The target was chorismate mutase from Acidobacteriota: MNIEDWRAEIDSVDDELLSLINKRARLAVEVGILKRAAGIPITDPEREREVLTRLSRVNDGPLDEEAVQKLFRQIIHESRQIEIRLSEVATTPSSSREPTQDFISHQFSEDVS

The starting design was a 71-residue minibinder: SPAERERAFFREALGVIDELISRVRNDGMSAAEAAERFLAKLREGENILSNRAYLALSERFARDLGEAEAQ

Predicted starting complex, target first:
Amino acid sequence: MNIEDWRAEIDSVDDELLSLINKRARLAVEVGILKRAAGIPITDPEREREVLTRLSRVNDGPLDEEAVQKLFRQIIHESRQIEIRLSEVATTPSSSREPTQDFISHQFSEDVS
Amino acid sequence: SPAERERAFFREALGVIDELISRVRNDGMSAAEAAERFLAKLREGENILSNRAYLALSERFARDLGEAEAQ
Repeated sequence: MNIEDWRAEIDSVDDELLSLINKRARLAVEVGILKRAAGIPITDPEREREVLTRLSRVNDGPLDEEAVQKLFRQIIHESRQIEIRLSEVATTPSSSREPTQDFISHQFSEDVS
Repeated sequence: SPAERERAFFREALGVIDELISRVRNDGMSAAEAAERFLAKLREGENILSNRAYLALSERFARDLGEAEAQ
């Protein structure tokens, strides 16, 4: 196996990792929608601490605990930014609807396959 | 094709949003029930919708629900 073979394997792993990170973000959005509808605050520092503690406990390396915590704090942060934007959209009047409609119209025009 | 399936599902989901919001405004459906039904619809499209389309639908639902609750 040469360097190009290992690079291709890393690319494949990165594709899977990106897919899982986005799936996690979708789940966080779904929870955020339910919390908003129930009047529950989006921010949950205790849950974040629980997630990081569990991951540190089950981690088998080679990344160490500090590296795992840094990575997952960033993943959680980015998912929270999506939830915050959705909460802000829920309190913003109708002017925000137009961008969503325009975006979809353009996307349909470009995709012919 | 995948793009055509995505567009068709997106339009269908917009219709579901409009129906759910009408039920919140007019028929006593709670915001929580509307959210549960909306998310069930989104999950039907899990392998059809791109991430951008999923987010656009979520934004539309959140905006419409917020307006309905304010009225």

Binder helices 2 and 3 lay against a largely helical site, where target I33, L34, A37, L86 and V89 formed a nonpolar surface bordered by the charged R26, E30 and R97. All structures were computed, and each effect described here rests on a calculated assessment of the interface rather than a measurement.

## Step 1: E46K

The loop substitution E46K left computed binding about the same. The glutamate had only grazed target K23 and R26, while the lysine variant made a backbone hydrogen bond to R26. Reversing the charge brought no evident benefit, and the starting design remained the parent sequence.

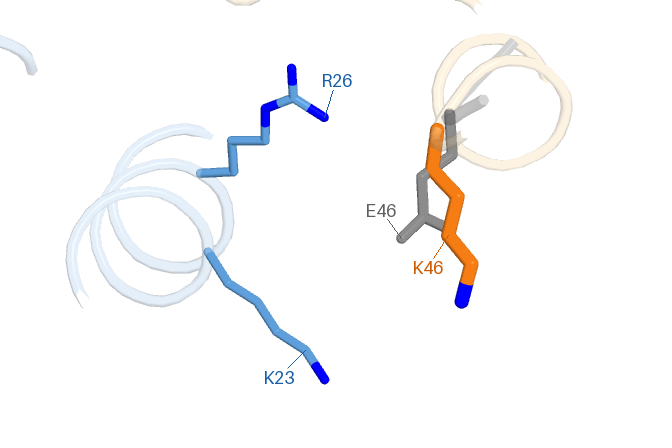
Binder substitution E46K, with the old side chain in gray, the new one in orange, and target K23 and R26 in blue. The close-ups each come from a single predicted structure, whose polar contacts are dashed; a bond that most other predictions lack is treated as absent in the text.

## Step 2: A62L

With A62L in helix 3, computed binding went up sharply. Alanine had scarcely reached target L86 and A90, whereas leucine rested against I33, R36 and L86. Binder E59 and R63 also gained contacts with target V89. The larger nonpolar side chain probably filled a gap between target helices, and this variant became the parent sequence.

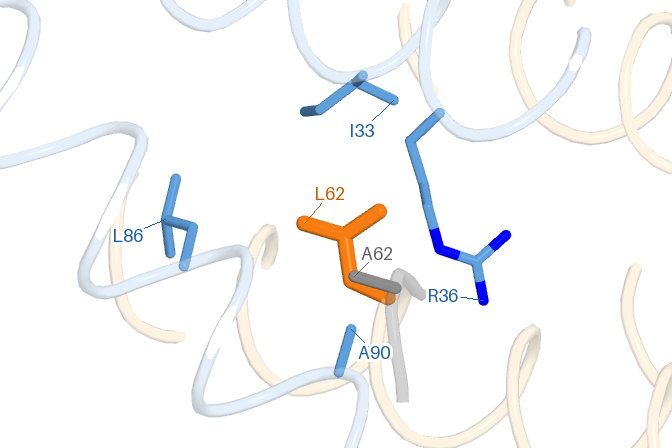
A62L with target I33, R36, L86 and A90.

## Step 3: S50G and Y54H

The calculation favored the pair S50G and Y54H. In the loop, glycine gave up serine's backbone hydrogen bond to target R26. In helix 3, histidine kept tyrosine's packing against target R26 and V29, but exchanged a hydrogen bond to the R26 backbone for packing and a hydrogen bond with E30. Binder F38 and L55 also came against target I33 and L86, respectively. Both substitutions were carried forward, although neither could be credited alone.

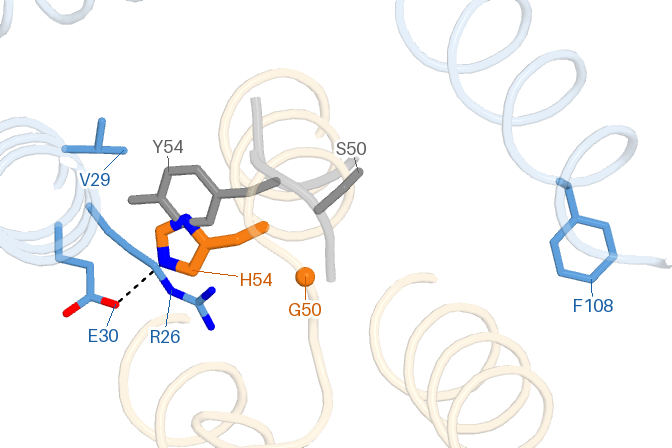
Y54H and S50G with target R26, V29, E30 and F108.

## Step 4: L39V

The modelled interface improved with L39V in helix 2. Valine touched the same target residues as leucine, E30, I33 and L34. Binder A35 and E36 now reached target L34, although binder L62 lost contact with target R36. The shorter side chain may have let the helix settle closer, and V39 entered the parent sequence.

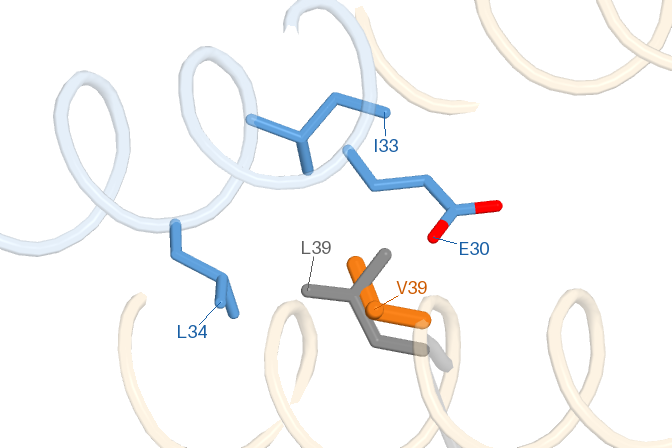
L39V with target E30, I33 and L34.

## Step 5: R11F

R11F in helix 1 made little difference to computed binding. Arginine had brushed target F108, while phenylalanine lay against both I104 and F108. Other contacts formed with target P99 and T100, but binder E67 lost its hydrogen bonds to target S94. Gains and losses may have offset each other, and R11 was retained.

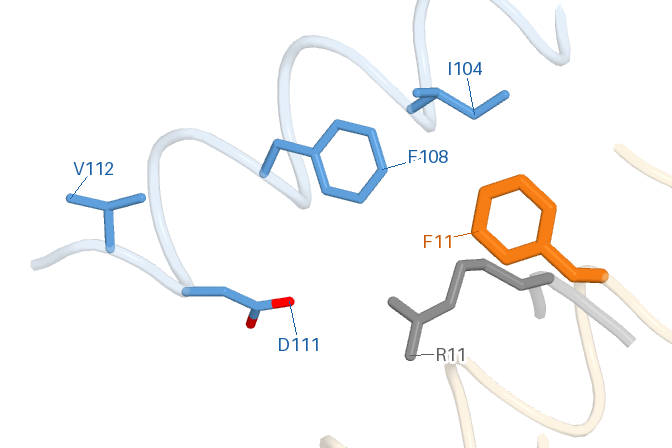
R11F with target I104, F108, D111 and V112.

## Step 6: V39L and E59I

Computed binding went down when V39L was combined with E59I. Leucine kept valine's partners, but binder A35 and E36 lost target L34, and binder E46 lost its salt bridge to target K23. In helix 3, isoleucine touched only target L86, where glutamate had also reached V89. Undoing step 4 probably contributed, while the effect of E59I alone remained unknown. Neither was kept.

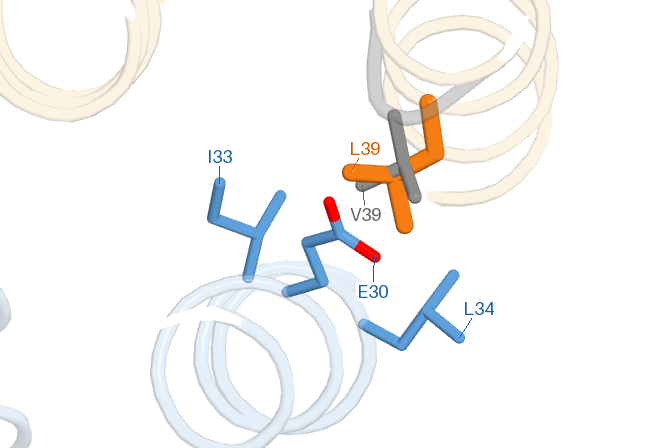
V39L with target E30, I33 and L34.

## Step 7: G50S and S58R

G50S together with S58R was disfavored by the calculation. Serine 50 restored the backbone hydrogen bond to target R26. At helix 3 position 58, previously in faint contact, arginine reached target I33 and L86 and formed a salt bridge with E83, but sat near the like charge of R36. Binder L62 shifted from target I33 and L86 to R36. Crowding and repulsion were plausible causes, though G50S may have shared responsibility. The parent sequence was unchanged.

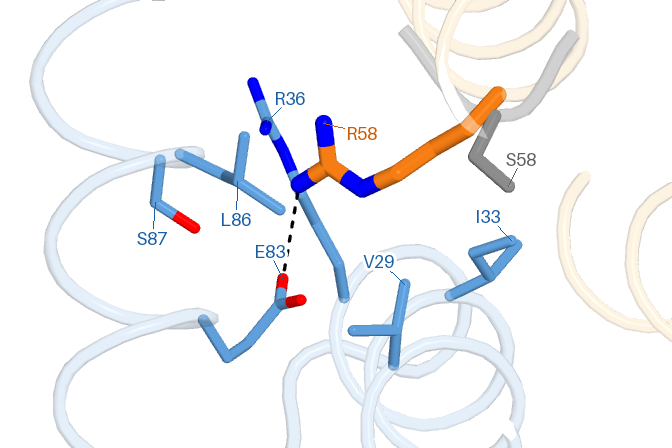
S58R with target V29, I33, R36, E83, L86 and S87.

## Step 8: R7Y and L65G

The pair R7Y and L65G was neither favored nor disfavored by the calculation. In helix 1, tyrosine kept arginine's contact with target F108 and added V112. In helix 3, glycine removed leucine's light touch on target R36 and A37. The hydrogen bonds from binder E67 to target S94 also disappeared, and the pair was not adopted.

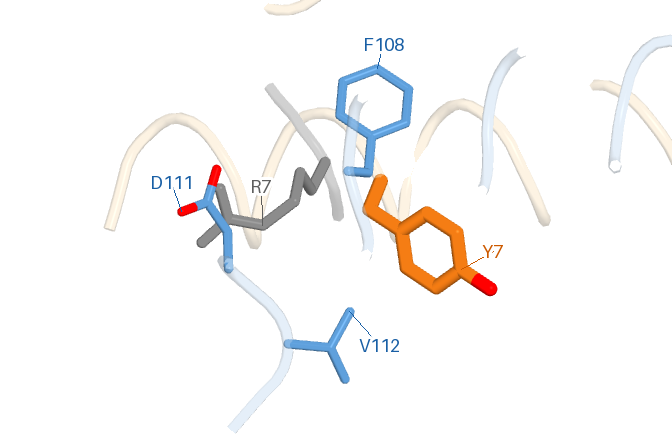
R7Y with target F108, D111 and V112.

## Step 9: F10Y

Computed binding held roughly steady with F10Y in helix 1. Phenylalanine had contacted target I104 and F108, while the more polar tyrosine kept only F108, and binder E67 again let go of target S94. The lost contacts appeared to matter little. F10 stayed in the parent sequence.

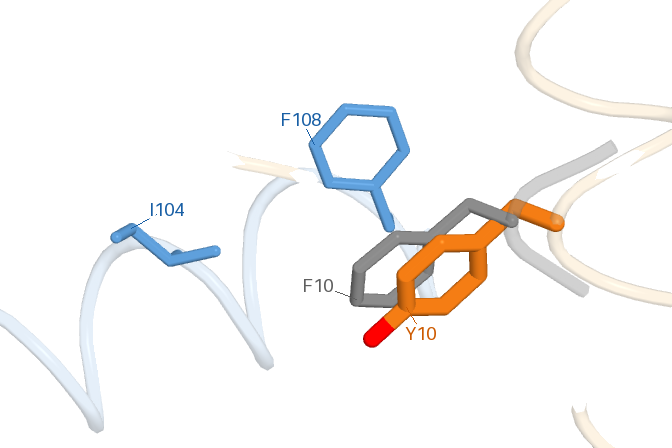
F10Y with target I104 and F108.

## Step 10: E36R

Reversing a charge on binder helix 2 with E36R had no clear effect on computed binding. Glutamate had leaned against target L34, which arginine only skimmed. Neither formed a salt bridge to the target, which may explain the indifference to charge. E36 was retained.

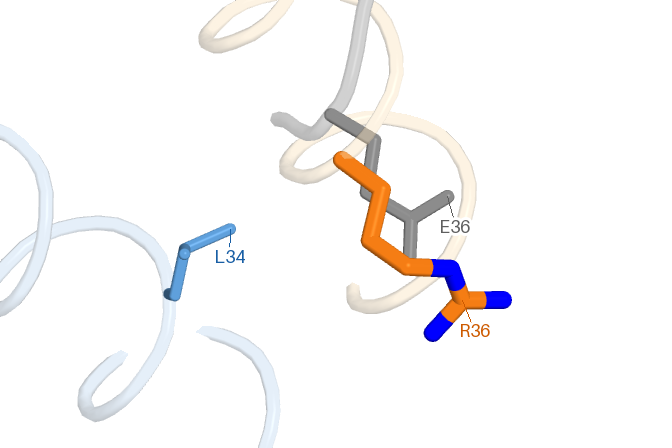
Binder E36R with target L34.

## Step 11: L62K

The modelled interface deteriorated with L62K. Lysine still reached target I33 and L86, but placing a charge against these nonpolar residues was probably costly. Elsewhere, contacts appeared with target P99 and T100, while binder R63 lost target V89 and binder E67 lost a hydrogen bond to target S94. Taken with step 2, this suggested that position 62 needed both reach and nonpolar character. Leucine was kept.

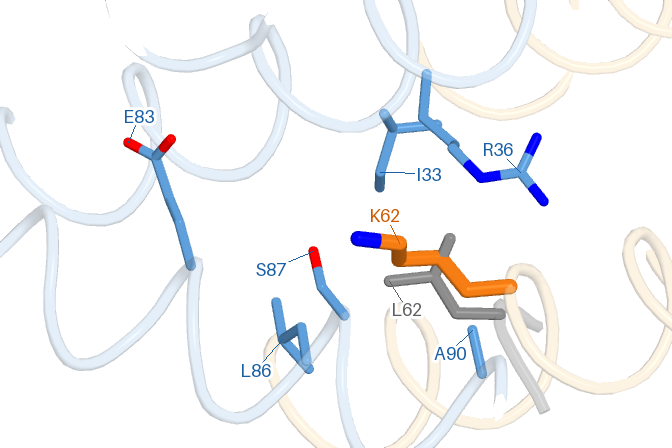
L62K with target I33, R36, E83, L86, S87 and A90.

## Step 12: N51D

N51D, at the start of helix 3, brought computed binding down. Aspartate replaced asparagine's hydrogen bond to target R26 with a salt bridge and also touched N22, apparent gains that did not explain the result. Farther away, binder A35 lost target L34 and binder E67 lost its bond to the target S94 backbone. The parent sequence kept N51.

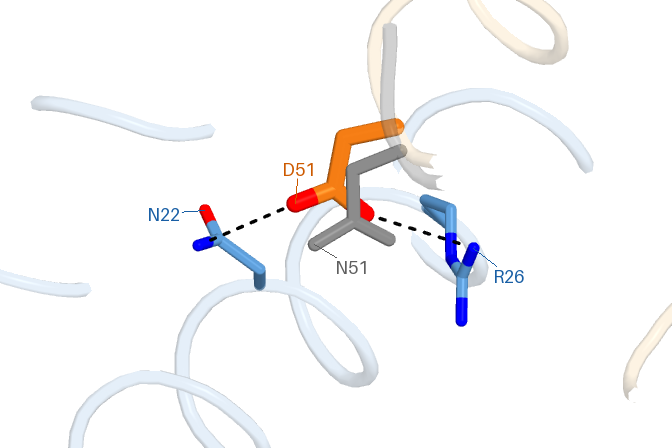
N51D with target N22 and R26.

## Step 13: R63T

The calculation was largely indifferent to R63T in helix 3. Arginine had lain along target V89 and R97, whereas the shorter threonine made only glancing contact with V89 and A90. That packing seemed dispensable, but the substitution was not carried forward.

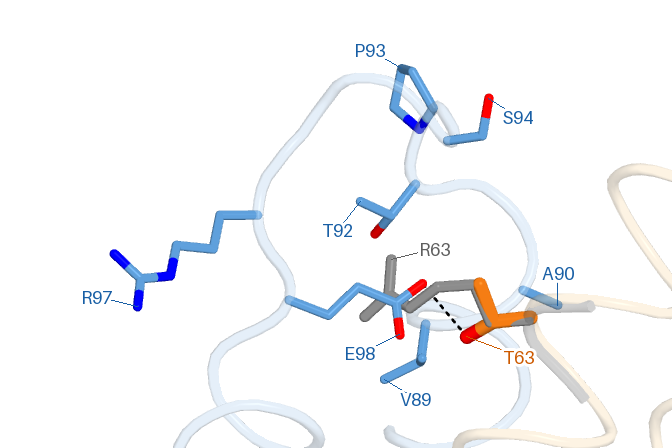
R63T with target V89, A90, T92, P93, S94, R97 and E98.

## Step 14: G50S and H54Y

With G50S and H54Y, the modelled interface deteriorated. Serine regained its backbone hydrogen bond to target R26. Tyrosine matched histidine's contacts, including the hydrogen bond to target E30, and added one to the R26 backbone. These contacts did not account for the decline, but the outcome agreed with step 3, and G50 and H54 were retained.

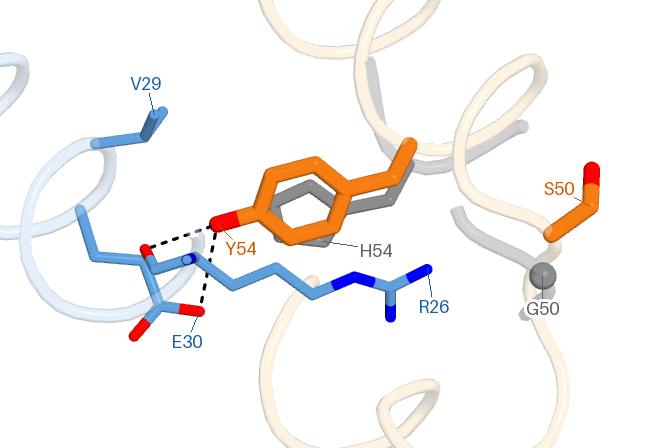
H54Y and G50S with target R26, V29 and E30.

## Step 15: R7P

R7P left computed binding essentially unchanged. Proline touched target F108, as arginine had. Proline often disrupts helices, but may have been tolerated this early in helix 1. The parent sequence kept R7.

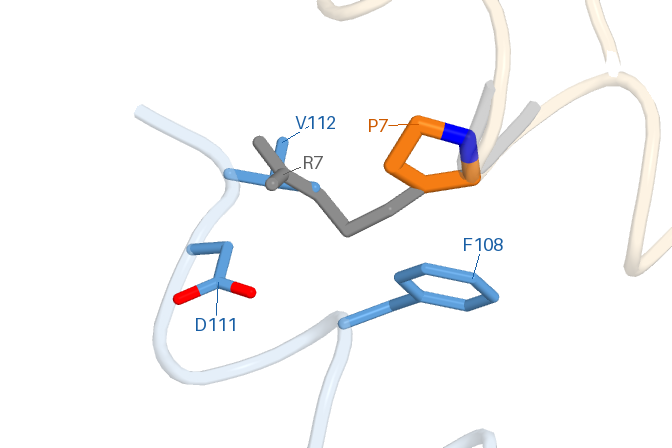
R7P with target F108, D111 and V112.

## Step 16: G50N

The modelled interface neither improved nor deteriorated appreciably with G50N. Like glycine, asparagine made only marginal contact with target R26. Glycine therefore did not appear essential in this loop, although it stayed in the parent sequence.

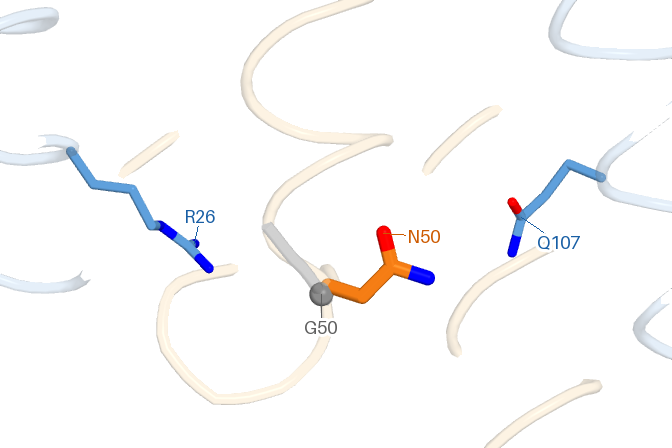
G50N with target R26 and Q107.

## Step 17: A32F

After A32F in helix 2, computed binding was much as before. Alanine had just grazed target A37, while phenylalanine covered L34, A37 and A38. However, binder A35 and E36 lost target L34, and binder F10 lost target I104. The ring apparently traded old contacts for new ones and was not kept.

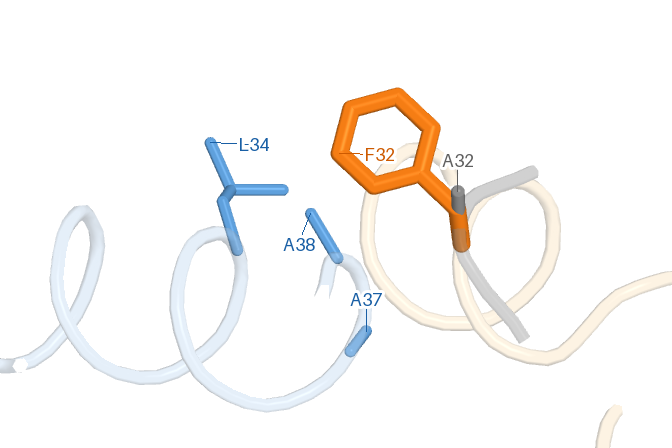
A32F with target L34, A37 and A38.

## The final design and the target's preferences

The best design came from step 4 and carried L39V, S50G, Y54H and A62L, with computed binding far above that of the start: SPAERERAFFREALGVIDELISRVRNDGMSAAEAAERFVAKLREGENILGNRAHLALSERFLRDLGEAEAQ

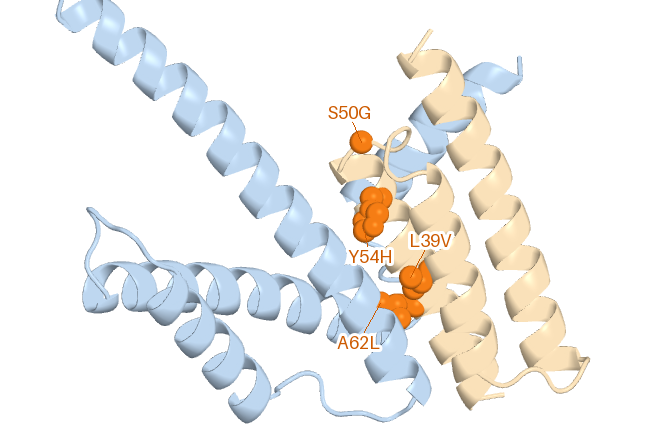
The final complex, with the target in pale blue, the binder in pale orange, and side chains that differ from the start as orange spheres.

Above all, the predictions favored a sizeable nonpolar side chain at binder position 62, spanning target I33 and L86, where leucine outperformed both alanine and lysine. At binder position 39, against target E30, I33 and L34, they preferred the compact valine to leucine. Along the polar edge formed by target R26 and E30, they favored a neutral asparagine over aspartate at binder position 51, and the pair G50 and H54 over S50 and Y54. Binder F38 and F61 against target I33, binder L55 against target L86, and the salt bridge from binder R43 to target E30 also supported the modelled interface, but were never varied.

The predictions argued against lysine at binder position 62, aspartate at 51 and, less certainly because it was never tested alone, arginine at 58. New salt bridges or hydrogen bonds did not reliably raise computed binding, and neither did extra aromatic contacts from helix 1 or position 32. The calculation was best satisfied by a close nonpolar fit over target I33, L34 and L86, with suitable polar partners for target R26 and E30 beside it.